The target, a type IV restriction endonuclease Mrr domain-containing protein from a Candidatus Bathyarchaeota archaeon (possibly one domain of it): MSIRRSRTQPYEKGRGFEYKVKRHLEGVGYTVFRSGGSRGPADLVAIKRDEVLLIQCRLHGYLNPKRRERLRVLAGNLGARAILAYREGRRLTLEVIWGGGGGGGR

The starting binder, a 118-residue nanobody: QVQLVESGGGLVQPGGSLRLSCVASGFTISNHIINWFRQAPGKEREFVAGVITSVGSTYYADSVKGRFTVSRDDAKNTVYLQMNSLKPEDTGVYYCKRFKTIYEPSLWGQGTQVTVSS

Predicted structure:
């Protein structure tokens, strides 16, 4: 329906971009999962032995301030990194919202 | 004093089931990331499954999805791994891990042996 395309939804279907992010992270050694449940804290969870990423996928890079803060707080409480994944031109960008050391992507 | 203790491993035939327990002492499992890893001889530890206890989200490696289920009992301070339809490839030592927080270091259990063999 054209109404769905006129919203702030990604022009690539969200599942497609989410899957590209998943495959990228798997290529660099993470085990990657979609969060379960309708209220999951993030679109993806990526796991290495000593590292957990909570990843929100937004094709065009917008995550509203309240959701950004909720992801940051959850990651902080869990010792995980909070990541916003988006496309910038043709490249995949992984912005650290929290957990990248002092002063990292807030 | 602060520890994780796994139990419930054993020898089982292919197609069988086991339920592993991970009992936490010295901290509550609420507000933590608790993961299961496994290690076959000569291999590195690999992720199996986990839970983010503050929100209840569970997640699974592709190799075990649909066969294994993570659950917990907060009153017993315990995380479980229900393993169904076991295969020889599931053989290994199973460890539970509490992922670090900004206040607490990461913590591993001692492991419990699971052997799936005819």
């Amino acid at each position: 329906m054209s109404i769905r395309r006129s919203r702030t939804q990604p022009y690539e279907k969200g599942r497609g971009f989410e899957y590209k992010v998943k495959r990228h992270l798997e290529g660099v050694g993470y085990t990657v999962f979609r969060s379960g449940g309708s209220r999951g804290p993030a679109d993806l969870v990526a796991i290495k032995r000593d590292e957990v990423l909570l990843i929100q996928c937004r094709l065009h890079g917008y995550l509203n301030p309240k959701r950004r803060e909720r992801l940051r707080v959850l990651a902080g409480n869990l010792g995980a990194r909070a990541i916003l994944a988006y496309r910038e031109g043709r490249r995949l960008t992984l912005e650290v919202i929290w957990g990248g050391g002092g002063g990292g992507g807030r | 004093q602060v520890q994780l203790v796994e139990s419930g491993g054993g020898l089982v035939q292919p197609g069988g089931s086991l339920r592993l327990s991970c009992v936490a002492s010295g901290f509550t499992i609420s507000n933590h990331i608790i993961n299961w890893f496994r290690q076959a001889p000569g291999k590195e530890r690999e992720f199996v499954a986990g839970v983010i206890t503050s929100v209840g989200s569970t997640y699974y490696a592709d190799s075990v999805k649909g066969r294994f289920t993570v659950s917990r009992d907060d009153a017993k301070n315990t995380v479980y791994l229900q393993m169904n339809s076991l295969k020889p490839e599931d053989t290994g030592v199973y460890y539970c891990k509490r992922f670090k927080t900004i206040y607490e270091p990461s913590l591993w259990g001692q492991g419990t042996q699971v052997t799936v063999s005819s």

The site centered on a hydrophobic patch of the target, formed by strand residues F33, I47 and V52 and helix residue L78, with P41, R49 and D50 in flanking loops. The nanobody covered it with I33, F47, I52, Y59 and F99, while its K97 formed a salt bridge with target D50. Numbering is sequential along each chain and follows no antibody scheme. All structures and binding outcomes here were computed, and none was measured in an assay.

The first candidate carried I102P in CDR3, and its predicted affinity was essentially unchanged. Isoleucine had rested against target W98, whereas proline lay against target G76, apparently an even trade. The starting design remained the current lead.

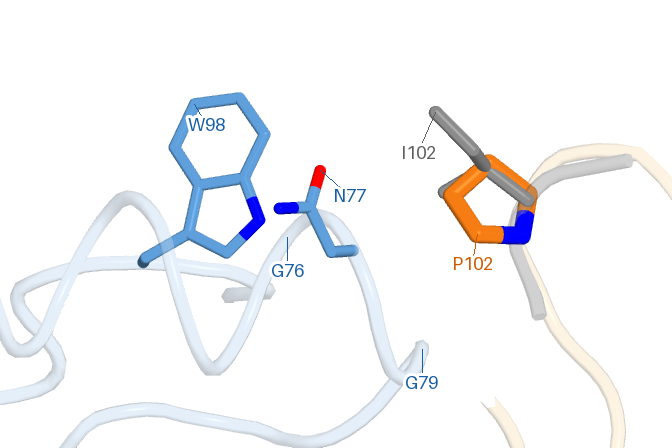
Binder substitution I102P, with the old side chain in gray, the new one in orange, and target G76, N77, G79 and W98 in blue. Each close-up shows one of several predicted models, with close polar atoms joined by dashes; the text goes by what most predictions agree on, which may be fewer bonds.

Pairing Y59I in CDR2 with T101E in CDR3 was computed to be unfavorable. The tyrosine had packed against target F33 and I47, while the threonine had only grazed target N77, L78 and G79. Neither replacement could be placed reliably. Lost aromatic packing was a plausible cause, but the two effects could not be separated.

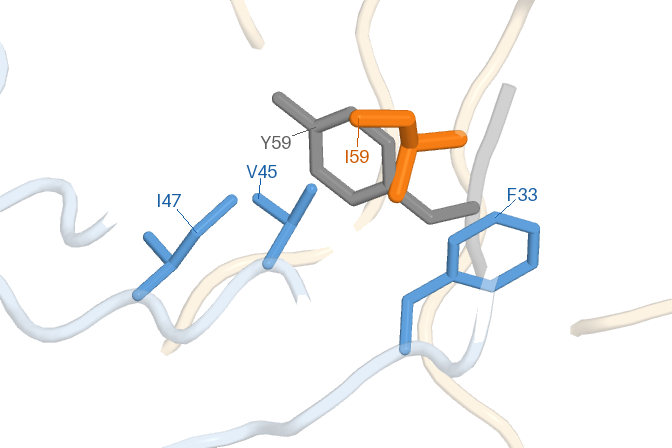
Binder substitution Y59I beside target F33, V45 and I47.

With F99L in CDR3, the nanobody was predicted to bind more weakly. Phenylalanine had lain across target D50, E51 and V52, and the position of leucine was uncertain. A broad, flat ring may have covered this stretch better than a branched side chain could.

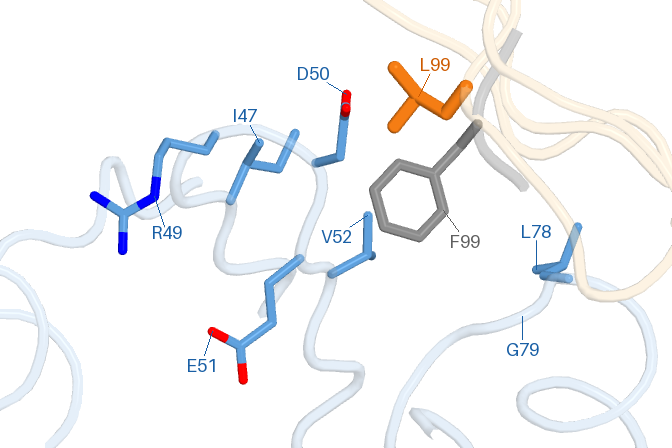
Binder substitution F99L among target I47, D50, E51 and V52.

The predicted effect of H32Y in CDR1 was neutral. Histidine had made only glancing contact with target L78, and tyrosine had no well-defined placement, suggesting that the larger ring found little to engage. The substitution was not kept.

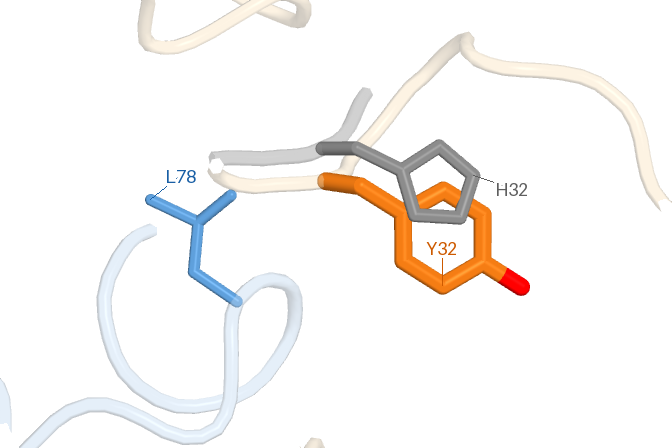
Binder substitution H32Y near target L78.

The next candidate introduced N35F in CDR1, and predicted affinity was much higher. Asparagine had scarcely reached target I47, whereas phenylalanine packed against both F33 and I47 of the target. Binder F99 also gained contact with that isoleucine. Replacing a small polar group with a ring probably filled a gap over the hydrophobic strands. Elsewhere, binder R45 no longer sat near the like charge of target R49, although binder Y59 lost its packing on target I47 and binder K97 its hydrogen bond to the target R49 backbone. This candidate became the current lead.

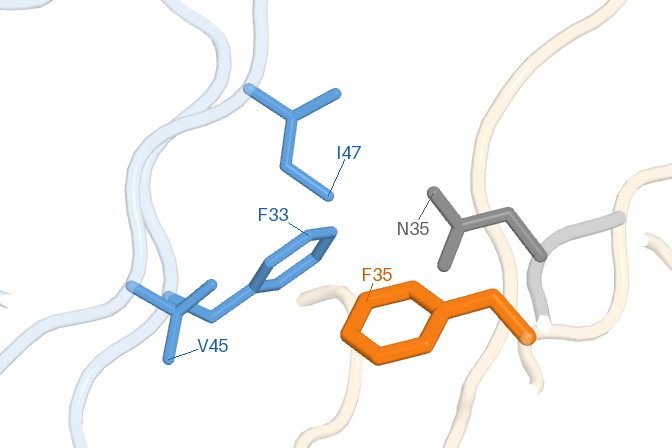
Binder substitution N35F facing target F33, V45 and I47.

On that background, I52K in CDR2 was computed to be strongly unfavorable. The isoleucine had lightly touched target V45, L54, L74 and L78, all nonpolar. Lysine could not be placed with confidence, and the likely difficulty was bringing a charge into surroundings that offered it no partner.

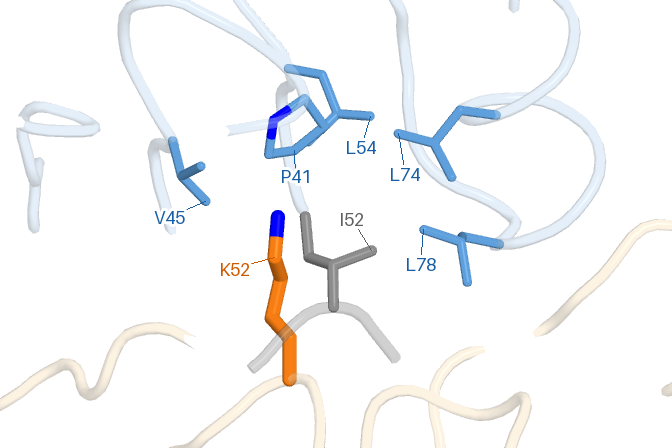
Binder substitution I52K among target V45, L54, L74 and L78.

Y59H in CDR2 left predicted affinity about where it was. Tyrosine had contacted target F33, S35 and V45, of which histidine retained only the first. Gains elsewhere may have compensated: binder I52 packed against target V45, and binder K97 and S106 formed hydrogen bonds to the target's R49 backbone and D50, respectively. The current lead kept its tyrosine.

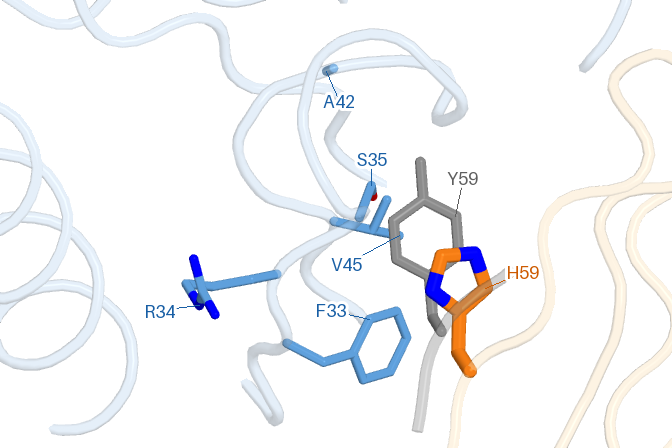
Binder substitution Y59H beside target F33, S35 and V45.

A candidate bearing S106Y in CDR3 was predicted to bind far more weakly. Serine had just brushed target D50. Tyrosine packed against it, while binder F47 lost contact with target I47. A bulky ring may have crowded the aspartate or shielded its charge from water.

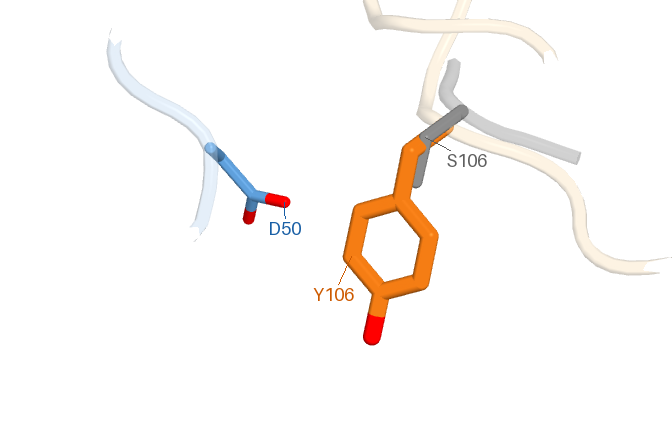
Binder substitution S106Y next to target D50.

Enlarging the CDR1 ring with F35W was computed to be neutral. Tryptophan preserved the contacts with target F33 and I47 and also reached target V45. Either aromatic residue seemed sufficient to cover the patch, and phenylalanine stayed.

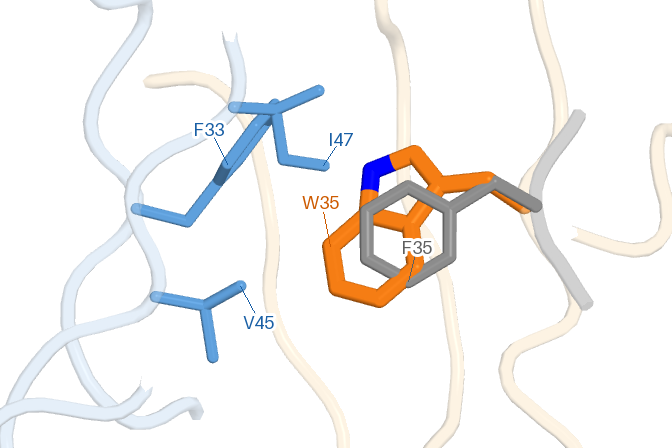
Binder substitution F35W facing target F33, V45 and I47.

Y103G in CDR3 made no appreciable difference to predicted affinity. Neither residue held a consistent contact with the target, so the ring appeared dispensable. New hydrogen bonds joined binder T58 and T101 to the backbone of target G36 and N77, respectively, and binder S106 to target D50. They brought no net benefit, and the current lead was unchanged.

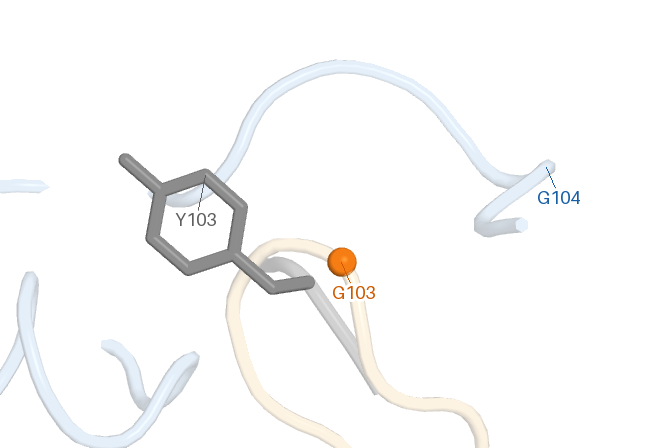
Binder substitution Y103G with target G104.

For K100Y, also in CDR3, the predicted effect was strongly negative. Lysine had made only marginal contact with target D50 and L78, and the placement of tyrosine was unresolved. Removing a positive charge near the aspartate may have mattered, but such light contacts did not explain the size of the loss.

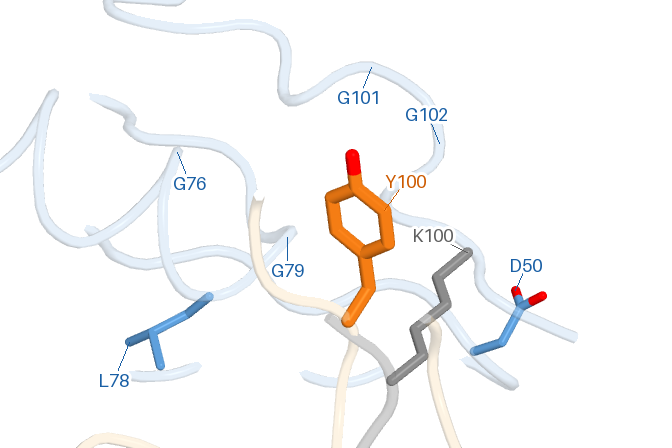
Binder substitution K100Y near target D50, L78 and G79.

Trimming a CDR1 side chain with I33V gave a candidate predicted to bind more tightly. Isoleucine had packed against target V52 and L78, while valine in this model retained only the former. Binder K97 regained its hydrogen bond to the target R49 backbone, binder S106 bonded to target D50, and binder F47 lost contact with target I47. The smaller residue may have let the nanobody settle more comfortably, though the same hydrogen bonds had appeared with Y59H without benefit. I33V joined N35F in the current lead.

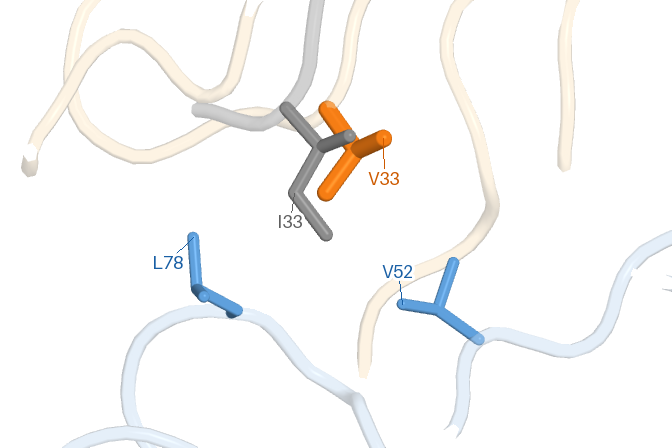
Binder substitution I33V beside target V52 and L78.

H32K in CDR1 and I102P in CDR3 were then introduced together, and predicted affinity was higher. Lysine, like histidine, only skimmed target L78. Proline exchanged the isoleucine's contact with target W98 for packing against target N77, L78 and G79, at the end of a helix. Binder K100 gave up packing on target D50 and formed a hydrogen bond to the target G79 backbone. Proline may have steadied CDR3 in a suitable shape, but it had been neutral in the starting design, and neither substitution could be credited alone. Both were carried forward.

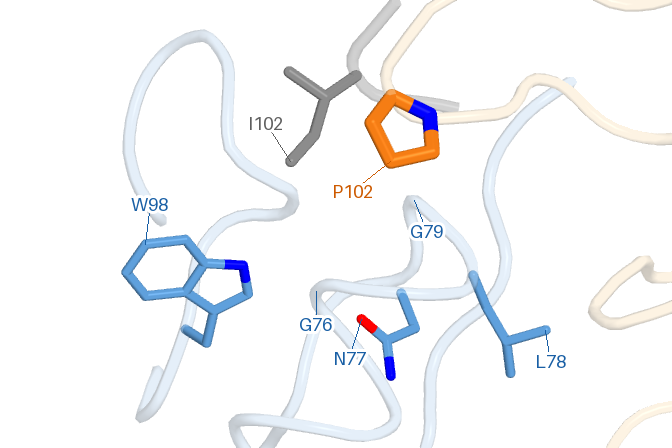
Binder substitution I102P with target N77, L78, G79 and W98.

The combination of V33T in CDR1 and V55Q in CDR2 was computed to be highly unfavorable. In the current lead, binder V33 packed against target V52 and L78, whereas threonine hardly reached the leucine. Binder V55 had contacted target G40, P41 and L74 and made a backbone hydrogen bond to target R39, but glutamine kept only the P41 and L74 contacts. Binder F35, F99 and K100 also lost interactions, despite gains at binder F47 and S57. Added polarity at either nonpolar contact could have been responsible.

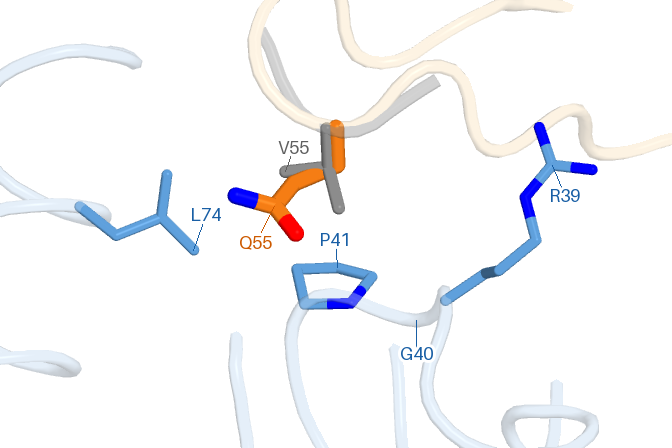
Binder substitution V55Q beside target R39, G40, P41 and L74.

Predicted affinity was much lower when V55F in CDR2 was combined with F99G in CDR3. The new phenylalanine preserved the valine's packing but not its backbone hydrogen bond to target R39. Glycine gave up the ring's contacts with target I47, D50 and V52. Binder F35 shifted from target F33 toward target V52, and binder K100 and P102 lost their hold on target G79. A cost for removing the CDR3 ring would agree with F99L, although this pair did not isolate it.

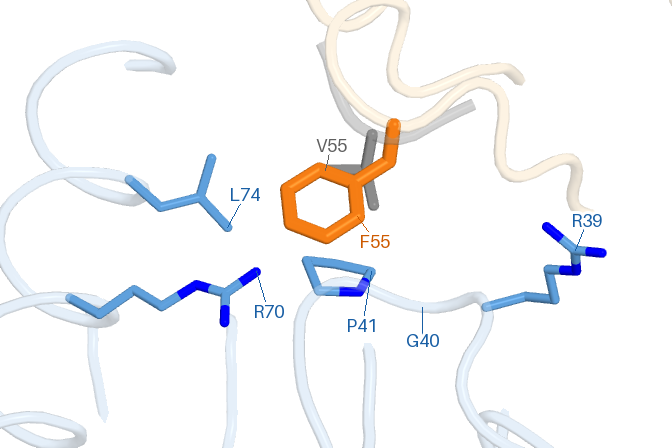
Binder substitution V55F among target R39, G40, P41 and L74.

S54P in CDR2 had a large negative predicted effect. Serine had lightly touched target L74 and L78, and proline grazed only the first. Larger changes occurred elsewhere, as binder F35, I52 and V55 lost their packing on target F33, L78 and L74, respectively. Proline restricts the backbone and lacks an amide hydrogen, so it may have distorted the loop and displaced its neighbors. The serine was retained.

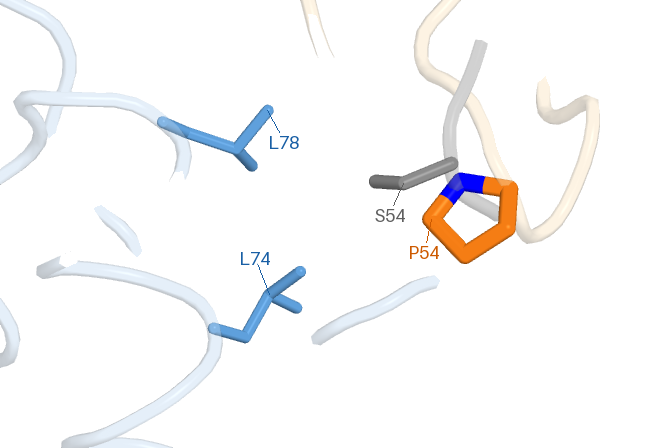
Binder substitution S54P near target L74 and L78.

The best design overall carried H32K, I33V, N35F and I102P. Its interface was modelled with confidence, and it was predicted to bind far more tightly than the starting nanobody.

The final sequence: QVQLVESGGGLVQPGGSLRLSCVASGFTISNKVIFWFRQAPGKEREFVAGVITSVGSTYYADSVKGRFTVSRDDAKNTVYLQMNSLKPEDTGVYYCKRFKTPYEPSLWGQGTQVTVSS

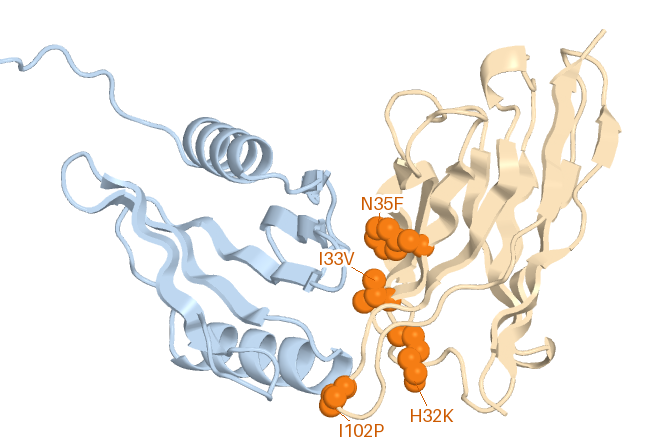
The final complex, with the target in pale blue, the binder in pale orange, and side chains that differ from the start as orange spheres.

Taken together, the predictions favored a binder that covered the target's hydrophobic strands and adjacent helix with well-fitted nonpolar side chains. The clearest preference was for an aromatic residue at binder position 35, over target F33 and I47. Around it, the favored binder had a small hydrophobic residue at 33, isoleucine at 52, valine at 55, a ring at 59 and phenylalanine at 99. At the rim, binder K97 and S106 made polar contacts with target D50, and binder K100 bonded to the target G79 backbone, with binder K32 and P102 favored as a pair. The predictions argued against a charge at binder position 52, proline at 54, tyrosine at 100 or 106, a smaller residue at 99, and polar residues at 33 and 55 together.